Target sequence: MYFLLFYDYIENVVDKRTPYREAHLALVNEYLEQGEIQLAGAFADPVDGAVLVFKTENKEHIEEFVRQDPYVQNGLVTKWRIREWRVVTGK

Starting binder, a 94-residue minibinder: GPEKILKKTQKKLEKIEKELEKFEKEGASAEDLEKYIKELEGYYAIINRVIKSVQAAGFGTKRNQKLMIMALKVRMVIRRQLRKFREMLEELNR

Computed backbone of the complex, before any changes:
């Protein structure tokens, strides 16, 4: 199953994320290597949120990612939500 | 400390990687695969405890930031090796 994880960021996240960014990317890369994350990116102009595309059988794995994310743990993410995504093309 | 645990674990994973490469080319017994899966499951438990400890200490120092990066990279390797050994064992059992 595919899911979208949406993040909403604090103001000026680009400046504030610097201490956490490398650890955040290491976590994302771990999930990419496992095939759990398929694609991840921040919105541009402004950088006020992100979308991470998950492929998993269990939504709980996405919640576990969120709990581990240095961005979440350090208050850079003001809201997050998960939506199931019916993929039509691009698999 | 956690730096030593991580470096020791990394060295063991490098040796396991060479065994994995050998098994991919030459094949392996189920017994050998099960041995490495159990060893890697042990490392996975250790690395998760290290990650939790570093998380509890927080990102207040560059040392803890670097420890978290290193620990997450080590966990990625453990999970990749586990996936590959488990795939080979499943193939033998078909």
């Amino acid at each position: 199953m595919y899911f979208l994880l949406f993040y909403d960021y604090i103001e000026n996240v680009v400046d504030k994320r610097t201490p956490y960014r490398e650890a955040h990317l290491a976590l994302v890369n771990e999930y990419l290597e496992q095939g759990e994350i398929q694609l991840a990116g921040a919105f541009a102009d402004p950088v006020d949120g992100a979308v991470l595309v998950f492929k998993t059988e269990n939504k709980e794995h996405i919640e576990e990612f969120v709990r581990q994310d240095p961005y979440v743990q350090n208050g850079l993410v003001t809201k997050w939500r998960i939506r199931e995504w019916r993929v039509v093309t691009g698999k | 400390g956690p730096e030593k645990i991580l470096k020791k674990t990394q060295k063991k994973l490098e040796k396991i990687e060479k065994e994995l490469e050998k098994f991919e080319k030459e094949g392996a017994s189920a017994e050998d695969l099960e041995k490495y899966i159990k060893e890697l499951e042990g490392y996975y438990a250790i690395i998760n405890r290290v990650i939790k400890s570093v998380q509890a200490a927080g990102f207040g120092t560059k040392r803890n930031q670097k420890l978290m990066i290193m620990a997450l990279k080590v966990r990625m390797v453990i999970r990749r090796q586990l996936r590959k050994f488990r795939e080979m064992l499943e193939e033998l059992n078909r």

The target is a YCII-related domain-containing protein, and the site is mostly helical. Target residues Pro19, Tyr20, Ala23, Ala26, Leu27 and Pro70 form a largely nonpolar patch, bordered by Glu22, Gln68, Gln73 and Asn74. Beside it lies an acidic stretch made up of the target's Glu30, Glu33 and, in a loop, Glu36. The binder lays its third helix across both regions, with further contacts from its second helix and the connecting loop.

Nothing here is measured in a lab: the structures are predicted, and each effect is judged from the computed interface. Each mutant carries one substitution in the binder and is compared with the parent sequence, the best design up to that point.

Arginine in place of Gln65, on the third helix, leaves predicted binding about the same. The glutamine rests against the target's Pro19, and so does the arginine. The added positive charge finds no acidic partner, which may be why it brings no benefit. The parent sequence keeps Gln65.

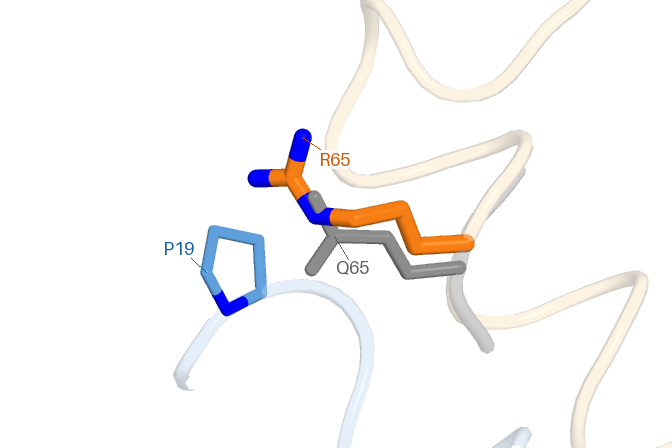
Arginine (orange) in place of the binder's Gln65 (gray), with the target's Pro19 in blue. These views use one predicted model apiece and draw its polar contacts as dashes; the text goes by what most predictions agree on, which may be fewer bonds.

Glutamine in place of Arg75, also on the third helix, is expected to hurt badly. Arg75 lies against the target's Glu30, forms a salt bridge with it and hydrogen-bonds to the target's Gln68. The mutant has no reliable predicted placement on the target, so its contacts cannot be read. Glutamine can form hydrogen bonds but is shorter and uncharged, and it probably cannot tie those two residues together as arginine does.

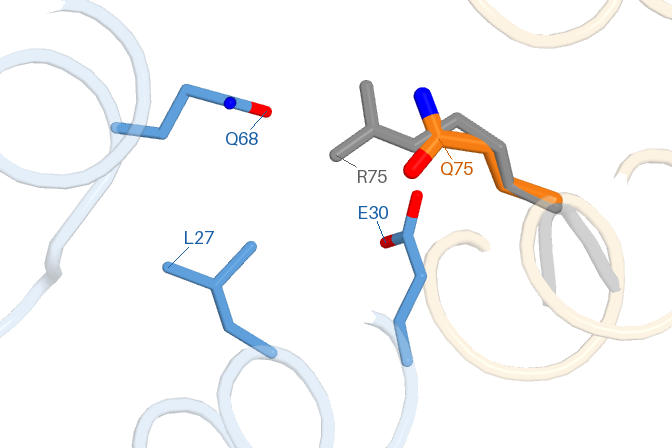
Glutamine in place of binder Arg75, overlaid on the parent's pose, with target Leu27, Glu30 and Gln68.

Phenylalanine in place of Leu72, on the third helix, gives a predicted gain. Leucine covers the target's Ala23, Ala26 and Leu27; the ring keeps all of these and extends to the target's Pro70. Elsewhere, the binder's Gln55 gains a hydrogen bond to the backbone of target Gln68. The small alanines plausibly leave room for a broad, flat side chain that buries more nonpolar surface. This mutant becomes the parent sequence.

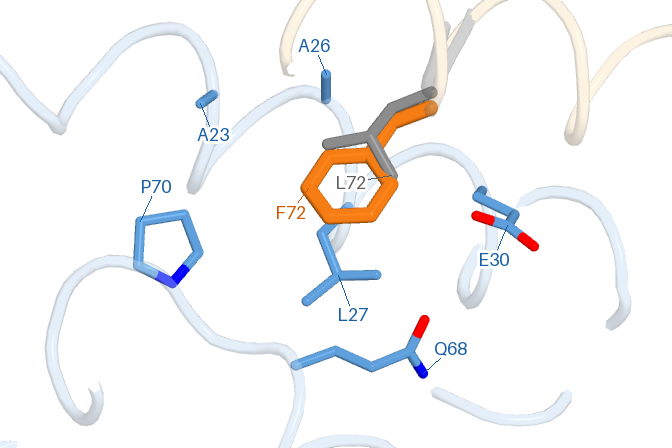
Phenylalanine in place of binder Leu72, with target Ala23, Ala26, Leu27, Glu30, Gln68 and Pro70.

Valine in place of Phe59, in the loop before the third helix, comes out about even in the prediction. Phenylalanine contacts the target's Tyr20, Ala23, Pro70 and Asn74, whereas valine only grazes the target's Gln73 and Asn74. Meanwhile, binder Gly60 gains a backbone hydrogen bond to target Asn74, and binder Gln65 shifts from target Pro19 to Tyr20. These adjustments may make up for the missing ring. Phe59 stays.

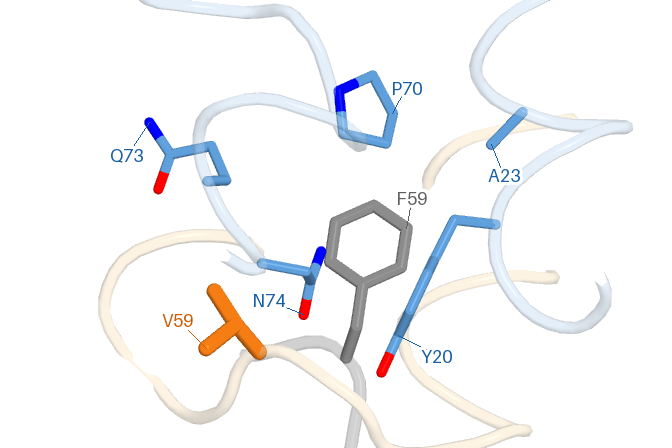
Valine in place of binder Phe59, with target Tyr20, Ala23, Pro70, Gln73 and Asn74.

Glutamate in place of Arg79, farther along the third helix, is strongly disfavored by the calculation. The arginine sits against the target's Glu30 and Gln34, makes a backbone hydrogen bond with that glutamine, and forms salt bridges to target Glu30 and Glu36. With glutamate, the prediction settles on no dependable complex. The likely cause is the charge reversal, which would remove the salt bridges and set a negative group among acidic neighbors.

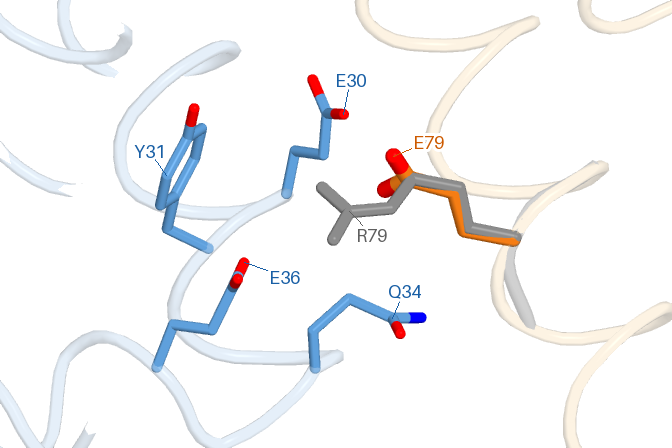
Glutamate in place of binder Arg79, overlaid on the parent's pose, with target Glu30, Tyr31, Gln34 and Glu36.

Methionine in place of Ile51, on the second helix, brings a large predicted loss. Isoleucine has no consistent contact with the target. Methionine just brushes the target's Gln68, and the hydrogen bond from binder Gln55 to that residue's backbone disappears. The longer side chain may disturb the local fit, but these small contact changes do not account for so large an effect.

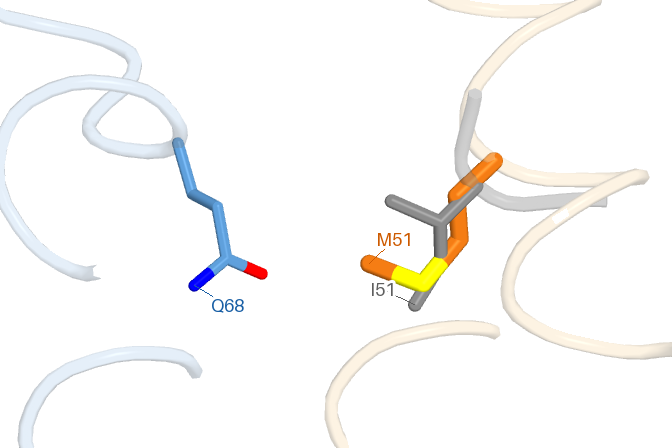
Methionine in place of binder Ile51, with target Gln68.

Arginine in place of Phe72 is predicted to diminish binding sharply. The parent's ring spans the target's Ala23, Ala26, Leu27 and Pro70, while the mutant cannot be placed with any certainty. All of those target side chains are nonpolar, so a charge buried among them would presumably give up its surrounding water and get little in return.

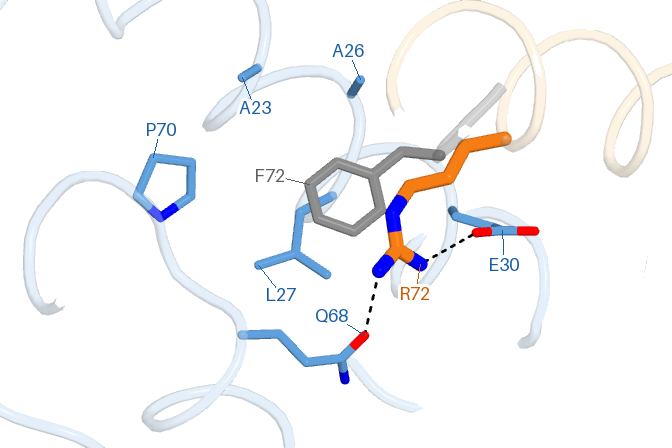
Arginine in place of binder Phe72, with target Ala23, Ala26, Leu27, Glu30, Gln68 and Pro70.

With asparagine in place of Ile69, on the third helix, the mutant comes out behind in the prediction. Both side chains touch the target's Glu22 and Ala23. Asparagine adds a hydrogen bond to that glutamate, and binder Lys73 gains a contact with target Ala26, so the contacts alone do not explain the loss. One possibility is that partly burying a polar amide costs more than its hydrogen bond repays; asparagine is also a poor helix former.

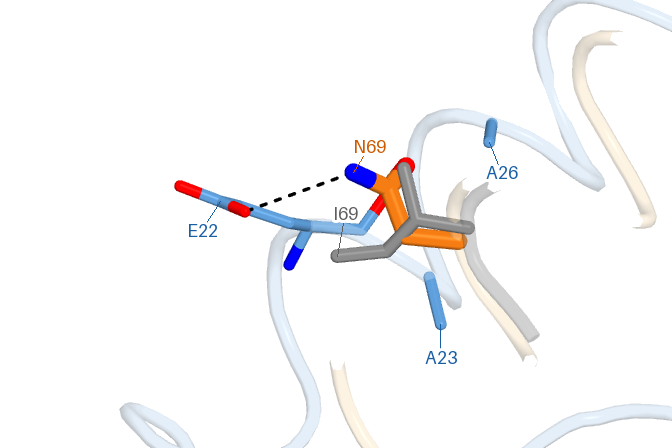
Asparagine in place of binder Ile69, with target Glu22, Ala23 and Ala26.

Tyrosine in place of Arg75 is heavily disfavored by the calculation. Where arginine links the target's Glu30 and Gln68, tyrosine yields no trustworthy arrangement of the two proteins. Its hydroxyl can donate a hydrogen bond, but a rigid, neutral ring seems a poor stand-in for a flexible chain with a charged tip.

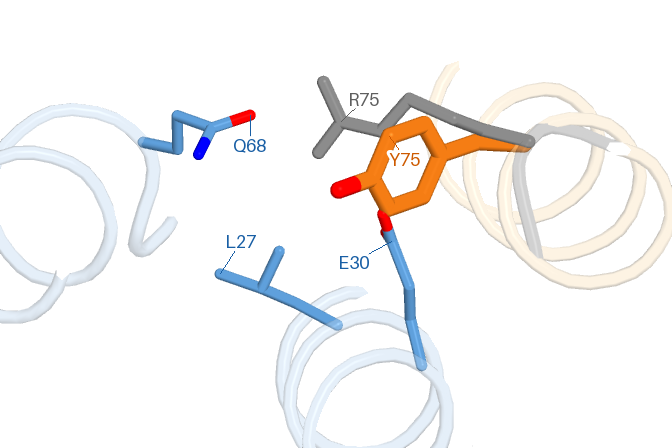
Tyrosine in place of binder Arg75, overlaid on the parent's pose, with target Leu27, Glu30 and Gln68.

Lysine in place of Arg75 produces a large predicted loss. Lysine still lies against target Glu30, keeps the salt bridge to it and hydrogen-bonds to target Gln68, so the contacts offer no explanation. Positive charge alone appears insufficient. Arginine's flat guanidinium group, with its greater reach and several hydrogen-bond donors, may hold both partners in a better geometry.

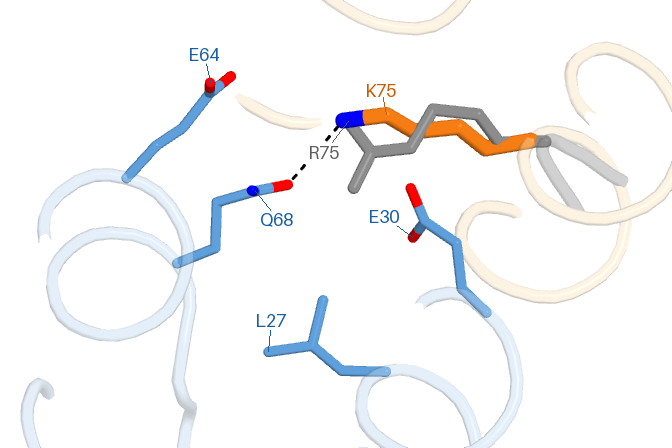
Lysine in place of binder Arg75, with target Leu27, Glu30, Glu64 and Gln68.

Alanine in place of Ile69 is predicted to boost binding. Despite its size, alanine keeps isoleucine's contacts with the target's Glu22 and Ala23. Around it, binder Met68 now meets target Ala23, and binder Lys73 touches target Ala26 and forms a salt bridge with target Glu22, although binder Phe59 loses touch with target Asn74. A small side chain may let the helix settle so that its neighbors engage, and unlike asparagine, alanine is nonpolar and favors a helix. Ala69 joins Phe72 in the parent sequence.

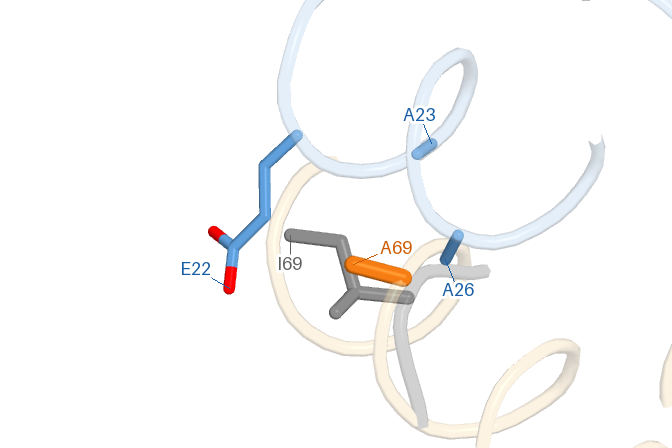
Alanine in place of binder Ile69, with target Glu22, Ala23 and Ala26.

Phenylalanine in place of Arg75 comes out far behind the updated parent sequence in the prediction. In that parent, arginine still bonds to the target's Glu30 and Gln68; the mutant's position on the target is unresolved. The ring has neither a charge nor a hydrogen-bond donor, so the side chain that suits binder position 72 appears mismatched just one helical turn away.

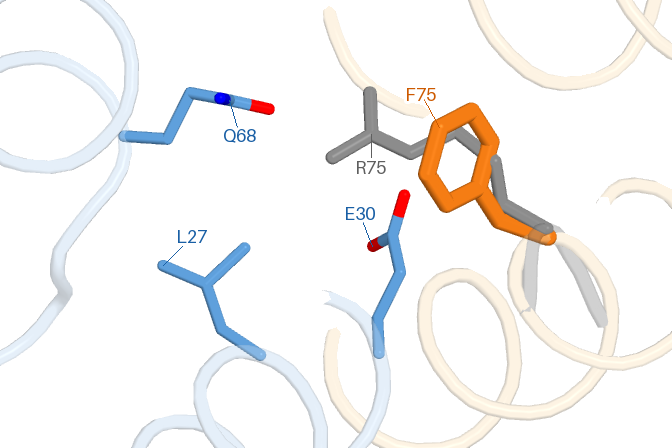
Phenylalanine in place of binder Arg75, overlaid on the parent's pose, with target Leu27, Glu30 and Gln68.

Histidine in place of Arg75 is expected to hurt binding severely. No credible complex emerges to compare with arginine's hold on target Glu30 and Gln68. Histidine does carry nitrogens that can hydrogen-bond, but it is shorter and mostly uncharged at neutral pH, and it probably cannot serve both partners.

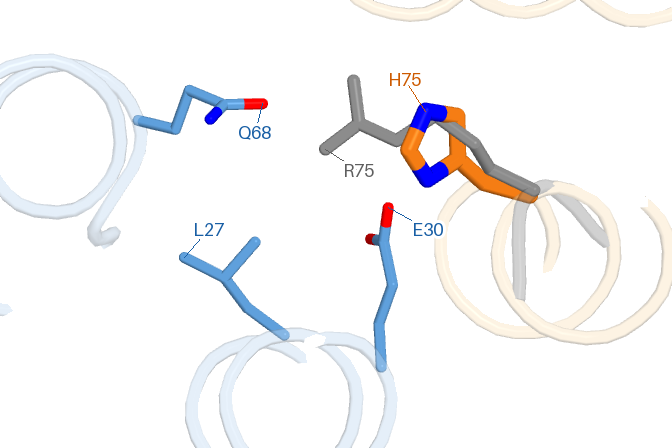
Histidine in place of binder Arg75, overlaid on the parent's pose, with target Leu27, Glu30 and Gln68.

For glycine in place of Arg75, the predicted loss is large. No side chain remains to reach the target's Glu30 or Gln68, and the binder's placement becomes uncertain. Glycine's flexible backbone may also loosen the helix that carries most of the interface.

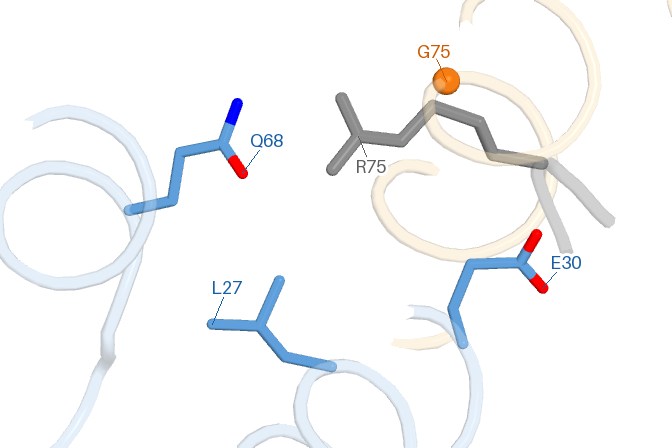
Glycine in place of binder Arg75, with target Leu27, Glu30 and Gln68.

Lysine in place of Arg75, now in the parent sequence that carries Ala69, is again strongly disfavored by the calculation. Earlier, lysine reproduced arginine's contacts with target Glu30 and Gln68; here the modelled complex is too uncertain to interpret. The same outcome in both backgrounds supports the inference that arginine's shape matters along with its charge.

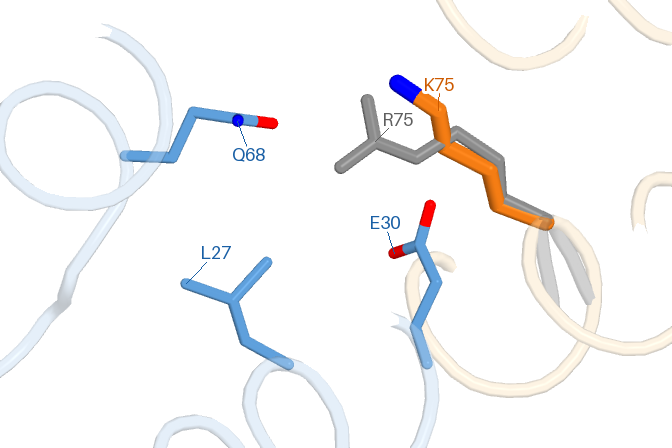
Lysine in place of binder Arg75, overlaid on the parent's pose, with target Leu27, Glu30 and Gln68.

Methionine in place of Gln55, on the second helix, makes no appreciable difference to the prediction. Glutamine's hydrogen bond to the backbone of target Gln68 gives way to packing against the target's Gln68 and Gln73, and binder Phe59 regains its contact with target Asn74. This looks like an even trade of a polar bond for surface contact, and the substitution is not carried forward.

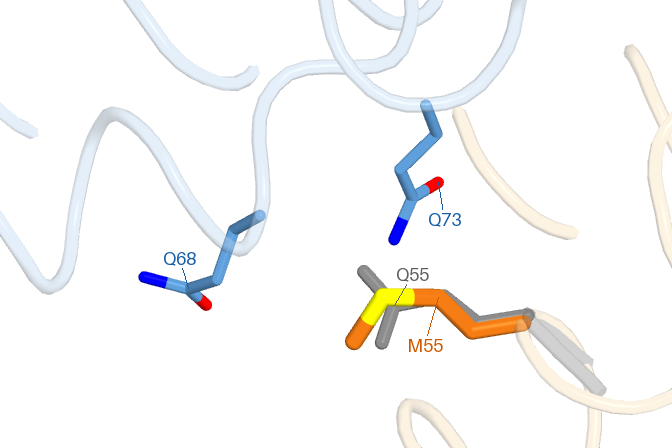
Methionine in place of binder Gln55, with target Gln68 and Gln73.

Arginine in place of Gln55 is computed to be roughly neutral. The hydrogen bond to the backbone of target Gln68 is lost, and arginine leans on target Gln73 instead. That bond thus seems dispensable, which also makes its loss an unlikely sole cause of the result at binder position 51. The parent sequence keeps Gln55.

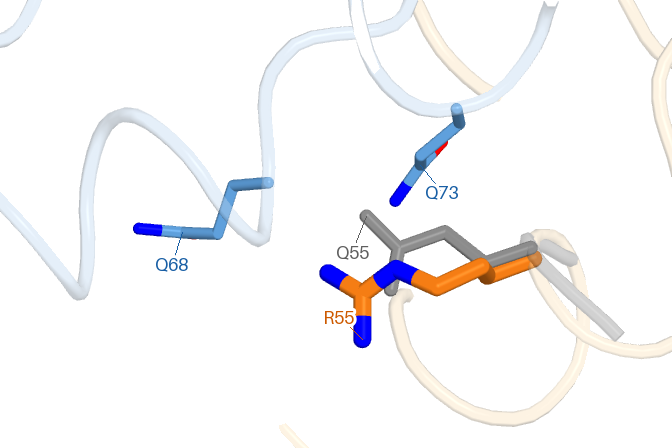
Arginine in place of binder Gln55, with target Gln68 and Gln73.

Asparagine in place of Arg75 is predicted to diminish binding greatly. The short, neutral amide still touches target Glu30 but makes neither the salt bridge nor the hydrogen bond to target Gln68. The binder's Gln55, Phe59 and Phe72 pick up contacts with the target's Gln73, Asn74 and Gln68, respectively, while binder Phe59 and Met68 both leave target Ala23. The rearranged packing apparently cannot replace what arginine supplies.

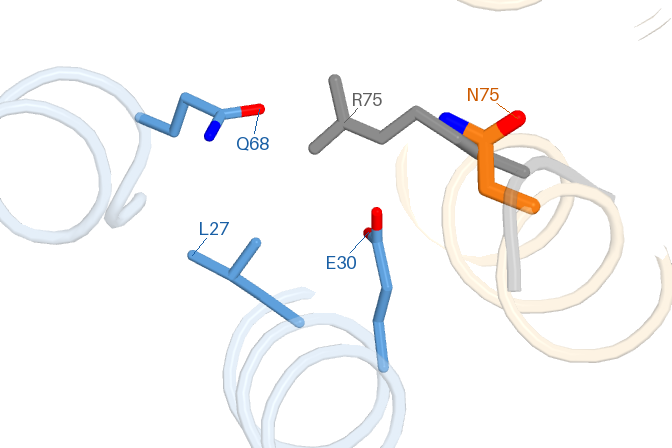
Asparagine in place of binder Arg75, with target Leu27, Glu30 and Gln68.

The best design overall has phenylalanine in place of Leu72 and alanine in place of Ile69. It comes out far ahead of the starting binder in the prediction, and its interface is modelled with confidence.

Final binder sequence: GPEKILKKTQKKLEKIEKELEKFEKEGASAEDLEKYIKELEGYYAIINRVIKSVQAAGFGTKRNQKLMAMAFKVRMVIRRQLRKFREMLEELNR

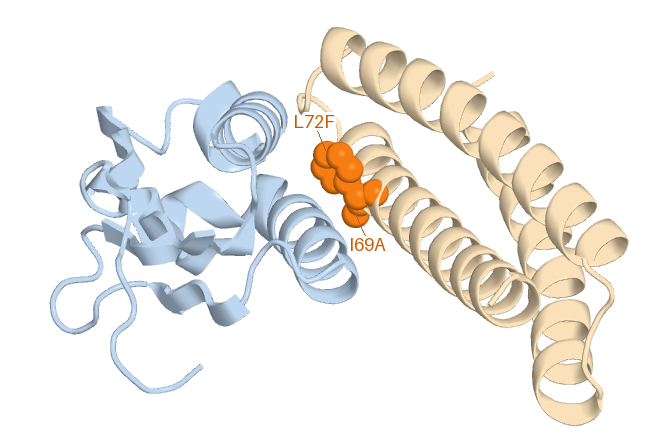
The whole final complex, with the target in pale blue, the binder in pale orange and the side chains of binder Ala69 and Phe72 as orange spheres.

Against this target, the predictions favor a helix that is nonpolar where it crosses the target's Ala23, Ala26 and Leu27 and positively charged where it meets the acidic stretch. At binder position 72 they prefer an aromatic ring broad enough to reach target Pro70, and at position 69 a small, helix-friendly alanine. Position 75 calls specifically for arginine, linking target Glu30 and Gln68: every replacement tried, lysine included, is a large predicted loss. Binder Arg79 pairs with target Glu30 and Glu36, though only a charge reversal is tested there. The binder's Met76, Arg80 and Arg83 meet target Glu33 and its Lys73 pairs with target Glu22, but their individual worth is untested.

Binder positions 55, 59 and 65 tolerate the substitutions tried, with no predicted gain. The calculations argue against replacing the binder's Arg75, putting arginine on the nonpolar patch at position 72, facing the target's glutamates with another at position 79, and using asparagine at position 69 or methionine at position 51.